User: The target is a PepSY domain-containing protein from Bacteroidota, possibly just one domain of it, and the binder is a 121-residue nanobody.

Target: MISVNEAANIAAEYMKGFFPNTDFIQLEEVEITDDKLYWFITLSYNEESAIRNVFQLNTPTVLRKYKQFKIDSESGEVLAMKIRDIK

Starting nanobody: EVQLVESGGGLVQPGRSLTLSCAASGFTVSDFTMTWYRQAPGKQRELVAFITGSITKYADSVKGRFTISRDNAKNSIYLQMNSLRPEDTALYYCAATVLDSSSPNGIKYYWGQGTQVTVSS

Here is the predicted structure of the unmutated complex.
């Protein structure tokens, strides 16, 4: 079974592939299923909004986004990546 | 100072092989997750392979053709690319990632500048 640190690092490498130059990736949540078959790793990152707010002098908006990764606990294969809305 | 320096890229014919190297300084490669990425013009960056602890992983598109390895004595990682195809043409990046609870962001990571691989008939 891969370690929690290995699972979190695997998730971070996949995240970096989708979002080049992300500087603010943080580990938010770690969970293993009761049967120990899957890691769930939640990472947060900053996303720069492409939509300018007409009420704010065209300042880019930075939004905090979350992704949850489902990772096979034996192989380290990323089985799913889902957008996670947190509050 | 941390540096990742890729080398070994070039122009090759389809079906041929190349070995890419990534030499690290300023940190120990065995303490990090080491990853090869690639990016073709106009396309999204793609994870190719990584090595963390004893685990290696590959993208489905390269599985069976590419092999990542680590040489701790040389503080380097390699990507052996066999049976190269035109669609493997890209700029290949080496990257390093580690969890660091002392870091303000919780994750520390570094990027190389890349080495070009061109596969052309």

What is the site like?

Reply: It includes a target helix running through N5 to G17, strand residues Q26, L27 and L43, and loop residues such as F24 and I25. Numbering is sequential along each chain, with no antibody scheme. All structures and binding effects here are computed predictions, not measurements.

User: Briefly, what does the CDR3 mutation N105->Y do to binding?

Reply: It is predicted to impair it. Neither the starting nanobody nor this design has a reliable placement on the target, so contacts cannot explain why.

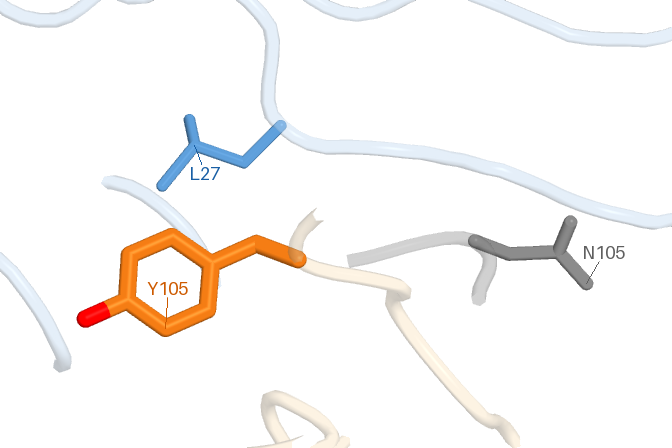
N105->Y, with the old binder laid onto the new pose, the old side chain gray, the new one orange and target L27 blue. Dashes in these pictures mark polar contacts in a single prediction; the text counts only contacts that most of the models share.

User: Say whether G106->E, next door, hurts or helps.

Reply: Neither, by prediction. Glutamate adds a charged side chain where there was none, but the pose stays uncertain and the mutation is not kept.

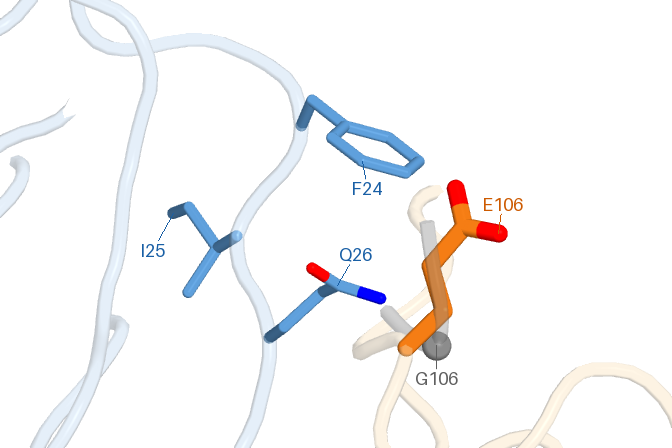
G106->E with target F24, I25 and Q26.

User: True or false: N105->W and the parent sequence bind about equally.

Reply: False; the variant is predicted to bind worse. Both large aromatics fare poorly here, with no dependable pose to suggest a reason.

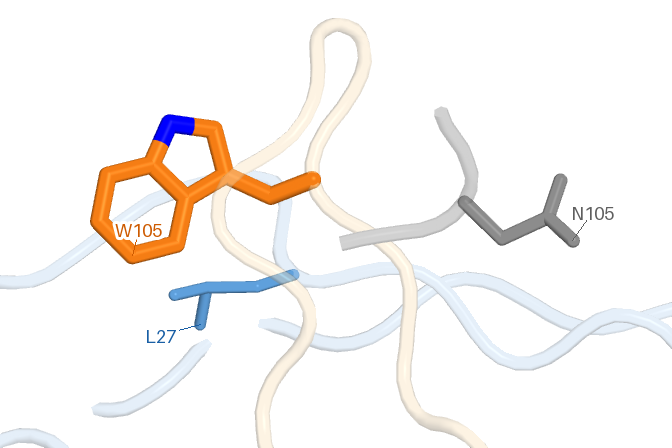
N105->W with target L27, the old binder laid onto the new pose.

User: How does G53->Y in CDR2 alter recognition?

Reply: Modelled recognition worsens. Tyrosine adds bulk and restricts the backbone, but the placement is too uncertain to blame either. The starting sequence remains the parent.

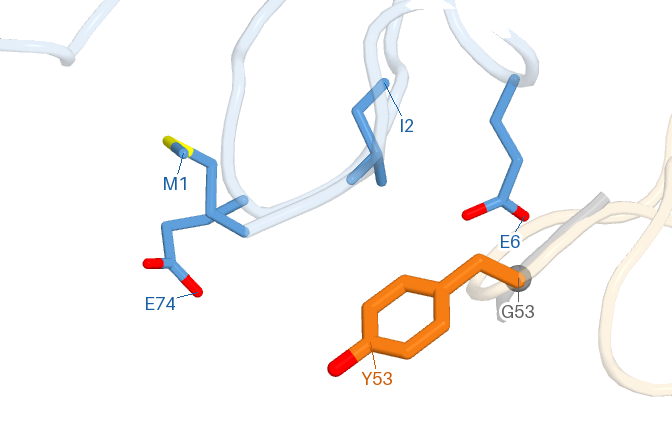
G53->Y with target M1, I2, E6 and E74, the old binder laid onto the new pose.

User: What does D31->E/T33->L/G106->E do to binding?

Reply: It greatly improves predicted binding and becomes the parent sequence. A defined pose now emerges. In CDR1, L33 rests against N9, I10 and E13 of the target helix, while E31 makes no consistent contact. Binder E106 lies against target F24.

Leucine offers more nonpolar surface than threonine, which plausibly suits target I10. Still, no single mutation can take the credit, and G106->E alone makes little difference.

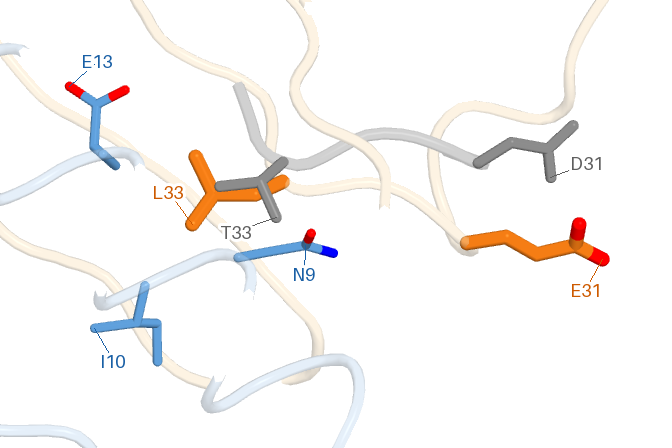
T33->L and D31->E with target N9, I10 and E13.

User: Does T97->F in CDR3 hurt or help?

Reply: It helps predicted binding and is carried forward. Threonine touches only target N9. Phenylalanine spreads across N9, A12, E13 and K16, and there is a backbone hydrogen bond to N9. The ring probably suits the surface formed by small A12 and the carbon chains of its neighbours.

Elsewhere, binder Y37 meets target E13, and binder T52 touches and hydrogen-bonds to target E6. In exchange, binder I55 leaves target S75, and binder Y109 loses target I25 and a hydrogen bond to the A12 backbone.

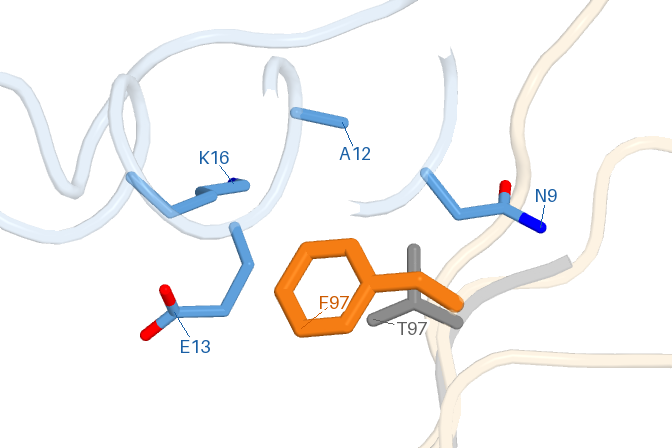
T97->F with target N9, A12, E13 and K16.

User: Claim: F97->K and the parent sequence bind about equally. True or false?

Reply: False; predicted binding is far worse. The ring's contacts along the helix give way to an uncertain pose. Lysine could in principle pair with target E13, but it lacks a broad nonpolar face and may be repelled by target K16.

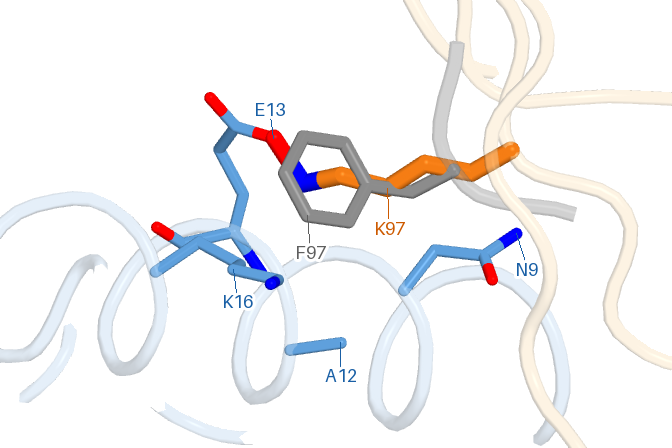
F97->K with target N9, A12, E13 and K16.

User: How does T52->K in CDR2 alter recognition?

Reply: Predicted recognition worsens sharply. Threonine sits against target E6 and hydrogen-bonds to it, whereas the lysine design has no settled placement. Despite its complementary charge, lysine may be too long for this close contact.

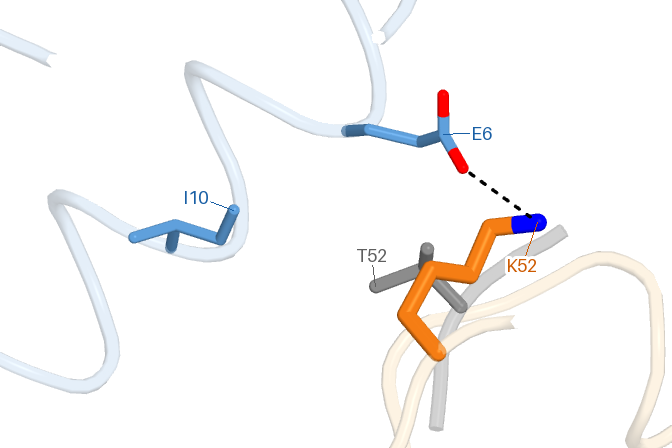
T52->K with target E6 and I10.

User: Briefly, T35->N/F97->I/N105->M and binding?

Reply: The combination impairs predicted binding, so the parent stays. Binder position 35 only grazes target E13 with either side chain. Binder I97 still touches target N9 and E13, but loses A12, K16 and the hydrogen bond to N9. Binder L33 also loses target E13, and binder T52 loses target E6.

There are gains: binder M105 keeps the backbone hydrogen bond with target L27 and adds packing there, and binder I107 reaches target L43. The helix losses seem to outweigh these, though the three mutations cannot be separated here.

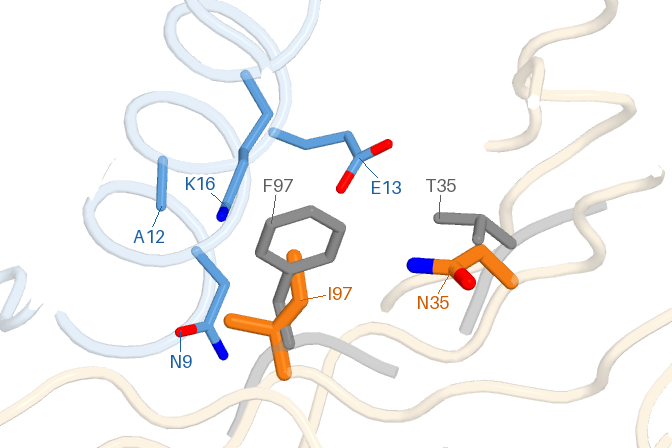
F97->I and T35->N with target N9, A12, E13 and K16.

User: Say whether M34->T/E106->G/Y109->H hurts or helps.

Reply: It hurts predicted binding badly, leaving no trustworthy pose. In the parent sequence, E106 leans on target F24, and Y109 touches and hydrogen-bonds to target K16. Glycine removes the first side chain and histidine shortens the second. Binder M34 has no lasting target contact, but this position usually supports the nanobody core. Any of the three could contribute.

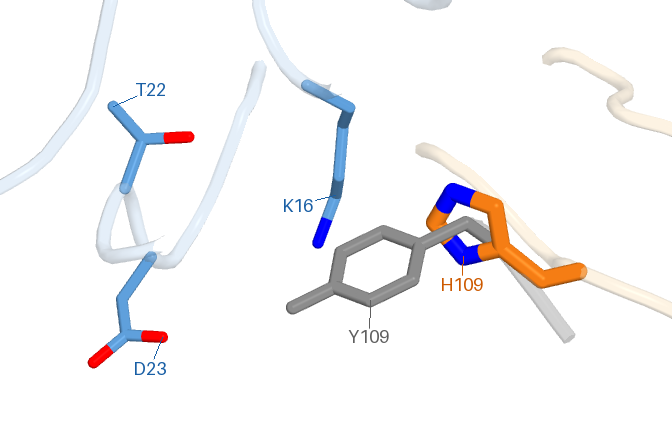
Y109->H with target K16, T22 and D23.

User: True or false: I107->A binds about as well as the parent sequence.

Reply: False; it is expected to bind far worse. Binder I107 nestles among target A8, A12 and I25, with a backbone-to-backbone hydrogen bond to I25. Alanine could still form that bond, yet the pose becomes uncertain, suggesting that the larger hydrophobic side chain anchors CDR3.

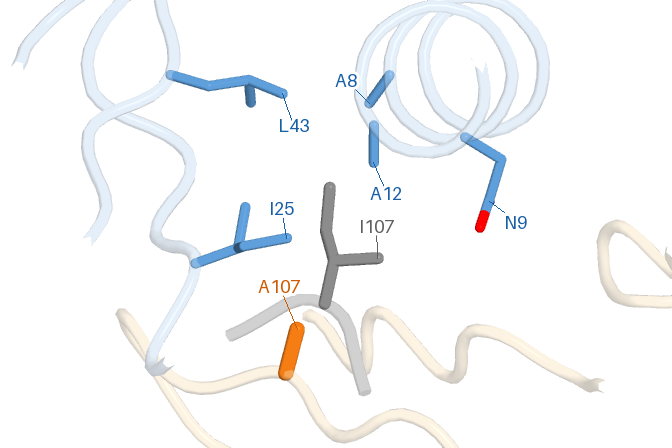
I107->A with target A8, N9, A12, I25 and L43.

User: How does P104->G in CDR3 alter recognition?

Reply: Modelled recognition improves, and this becomes the parent sequence. Proline only brushes target Q26 and glycine makes no persistent contact, so contacts do not explain the gain. Perhaps a freer backbone lets the following binder residues settle along target I25 to L27.

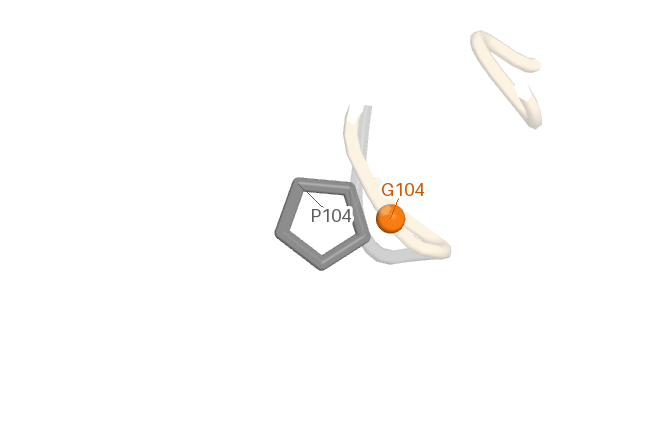
P104->G, with no target residue close enough to be drawn.

User: What does F32->Y in CDR1 do to binding?

Reply: It has essentially no predicted effect and is not kept. Either ring only skims target N9, so the added hydroxyl seems to have little to do.

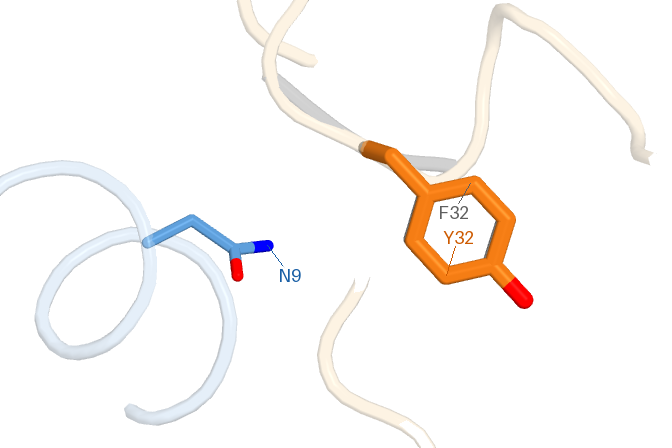
F32->Y with target N9.

User: Does F97->S hurt or help?

Reply: It hurts predicted binding. Serine hydrogen-bonds to target N9 but gives up the ring's packing along the helix. The binder gains backbone hydrogen bonds from E31 to target N5 and from V98 to target N9, and its F50 meets target E13. However, binder T52 and S54 lose their hydrogen bonds to target E6. The new contacts apparently fail to compensate.

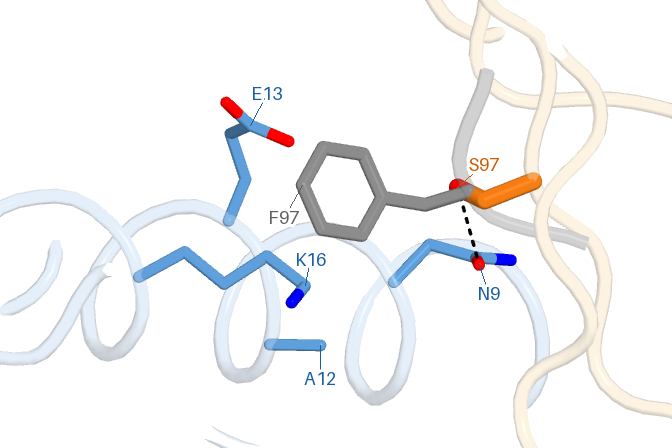
F97->S with target N9, A12, E13 and K16.

User: Claim: L33->V/F97->Q/I107->D and the parent sequence bind about equally. True or false?

Reply: False; computed binding is far worse, with no reliable pose. In the parent, L33 and F97 cover the target helix, while I107 fits among target A8, A12, I25 and L43. Valine shortens the first, glutamine makes the second polar, and aspartate brings a charge to a hydrophobic patch. Each is plausibly costly, but their shares are unknown.

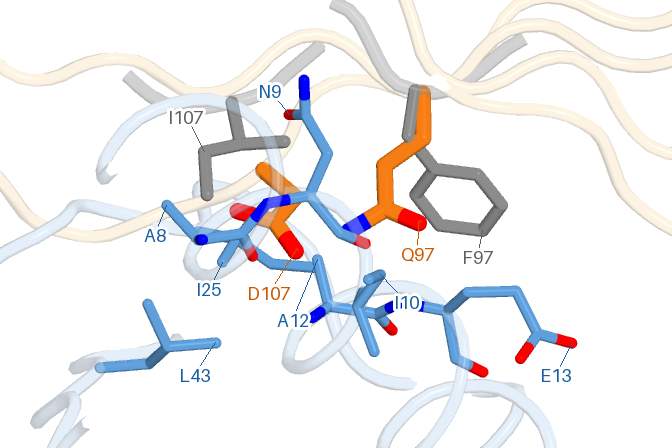
F97->Q and I107->D, laid onto the earlier design's pose, with target A8, N9, I10, A12, E13, I25 and L43.

User: How does F97->I alone alter recognition?

Reply: Predicted recognition worsens. Isoleucine keeps target N9 and E13 but again loses A12, K16 and the hydrogen bond to N9. Binder F50 gains target E13, and binder Y109 regains target I25 and its bond to the A12 backbone, yet that is not enough. Position 97 seems to need the ring's reach and shape as well as hydrophobicity.

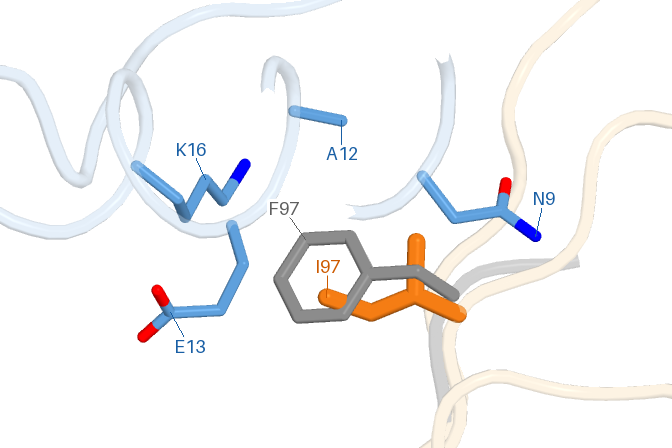
F97->I with target N9, A12, E13 and K16.

User: Which design is best overall?

Reply: The one carrying D31->E/T33->L/T97->F/P104->G/G106->E, which is predicted to bind far better than the start, with a confidently modelled interface.

Its sequence: EVQLVESGGGLVQPGRSLTLSCAASGFTVSEFLMTWYRQAPGKQRELVAFITGSITKYADSVKGRFTISRDNAKNSIYLQMNSLRPEDTALYYCAAFVLDSSSGNEIKYYWGQGTQVTVSS

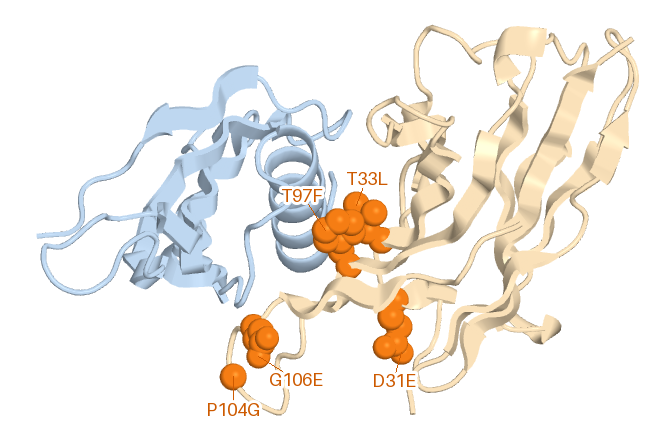
The final complex, with the target pale blue, the binder pale orange and the side chains that differ from the start as orange spheres.

User: What does this target want from a binder?

Reply: The predictions favor nonpolar cover for its helix: phenylalanine at binder position 97 across target N9, A12, E13 and K16, with binder L33 alongside on target I10. They also favor a substantial hydrophobic residue at 107, here isoleucine among target A8, A12, I25 and L43. The backbones of binder N105 and I107 pair with target L27 and I25, flanked by binder L99 on target N5 and L27 and binder E106 on target F24. Just before that pairing, glycine is preferred to proline at 104.

Polar contacts surround this core. Binder T52, G53 and S54, all small, hydrogen-bond to target E6. Framework Y37 bonds to target E13, and framework R45 to the backbone of target K16, a residue that binder Y109 also rests against.

The predictions argue against smaller or charged residues at binder position 97, trimming 107 to alanine, and lysine at 52 merely because an acid is nearby. Large aromatics at 53 and 105 are also disfavored, though that evidence comes only from the starting sequence, whose pose is uncertain.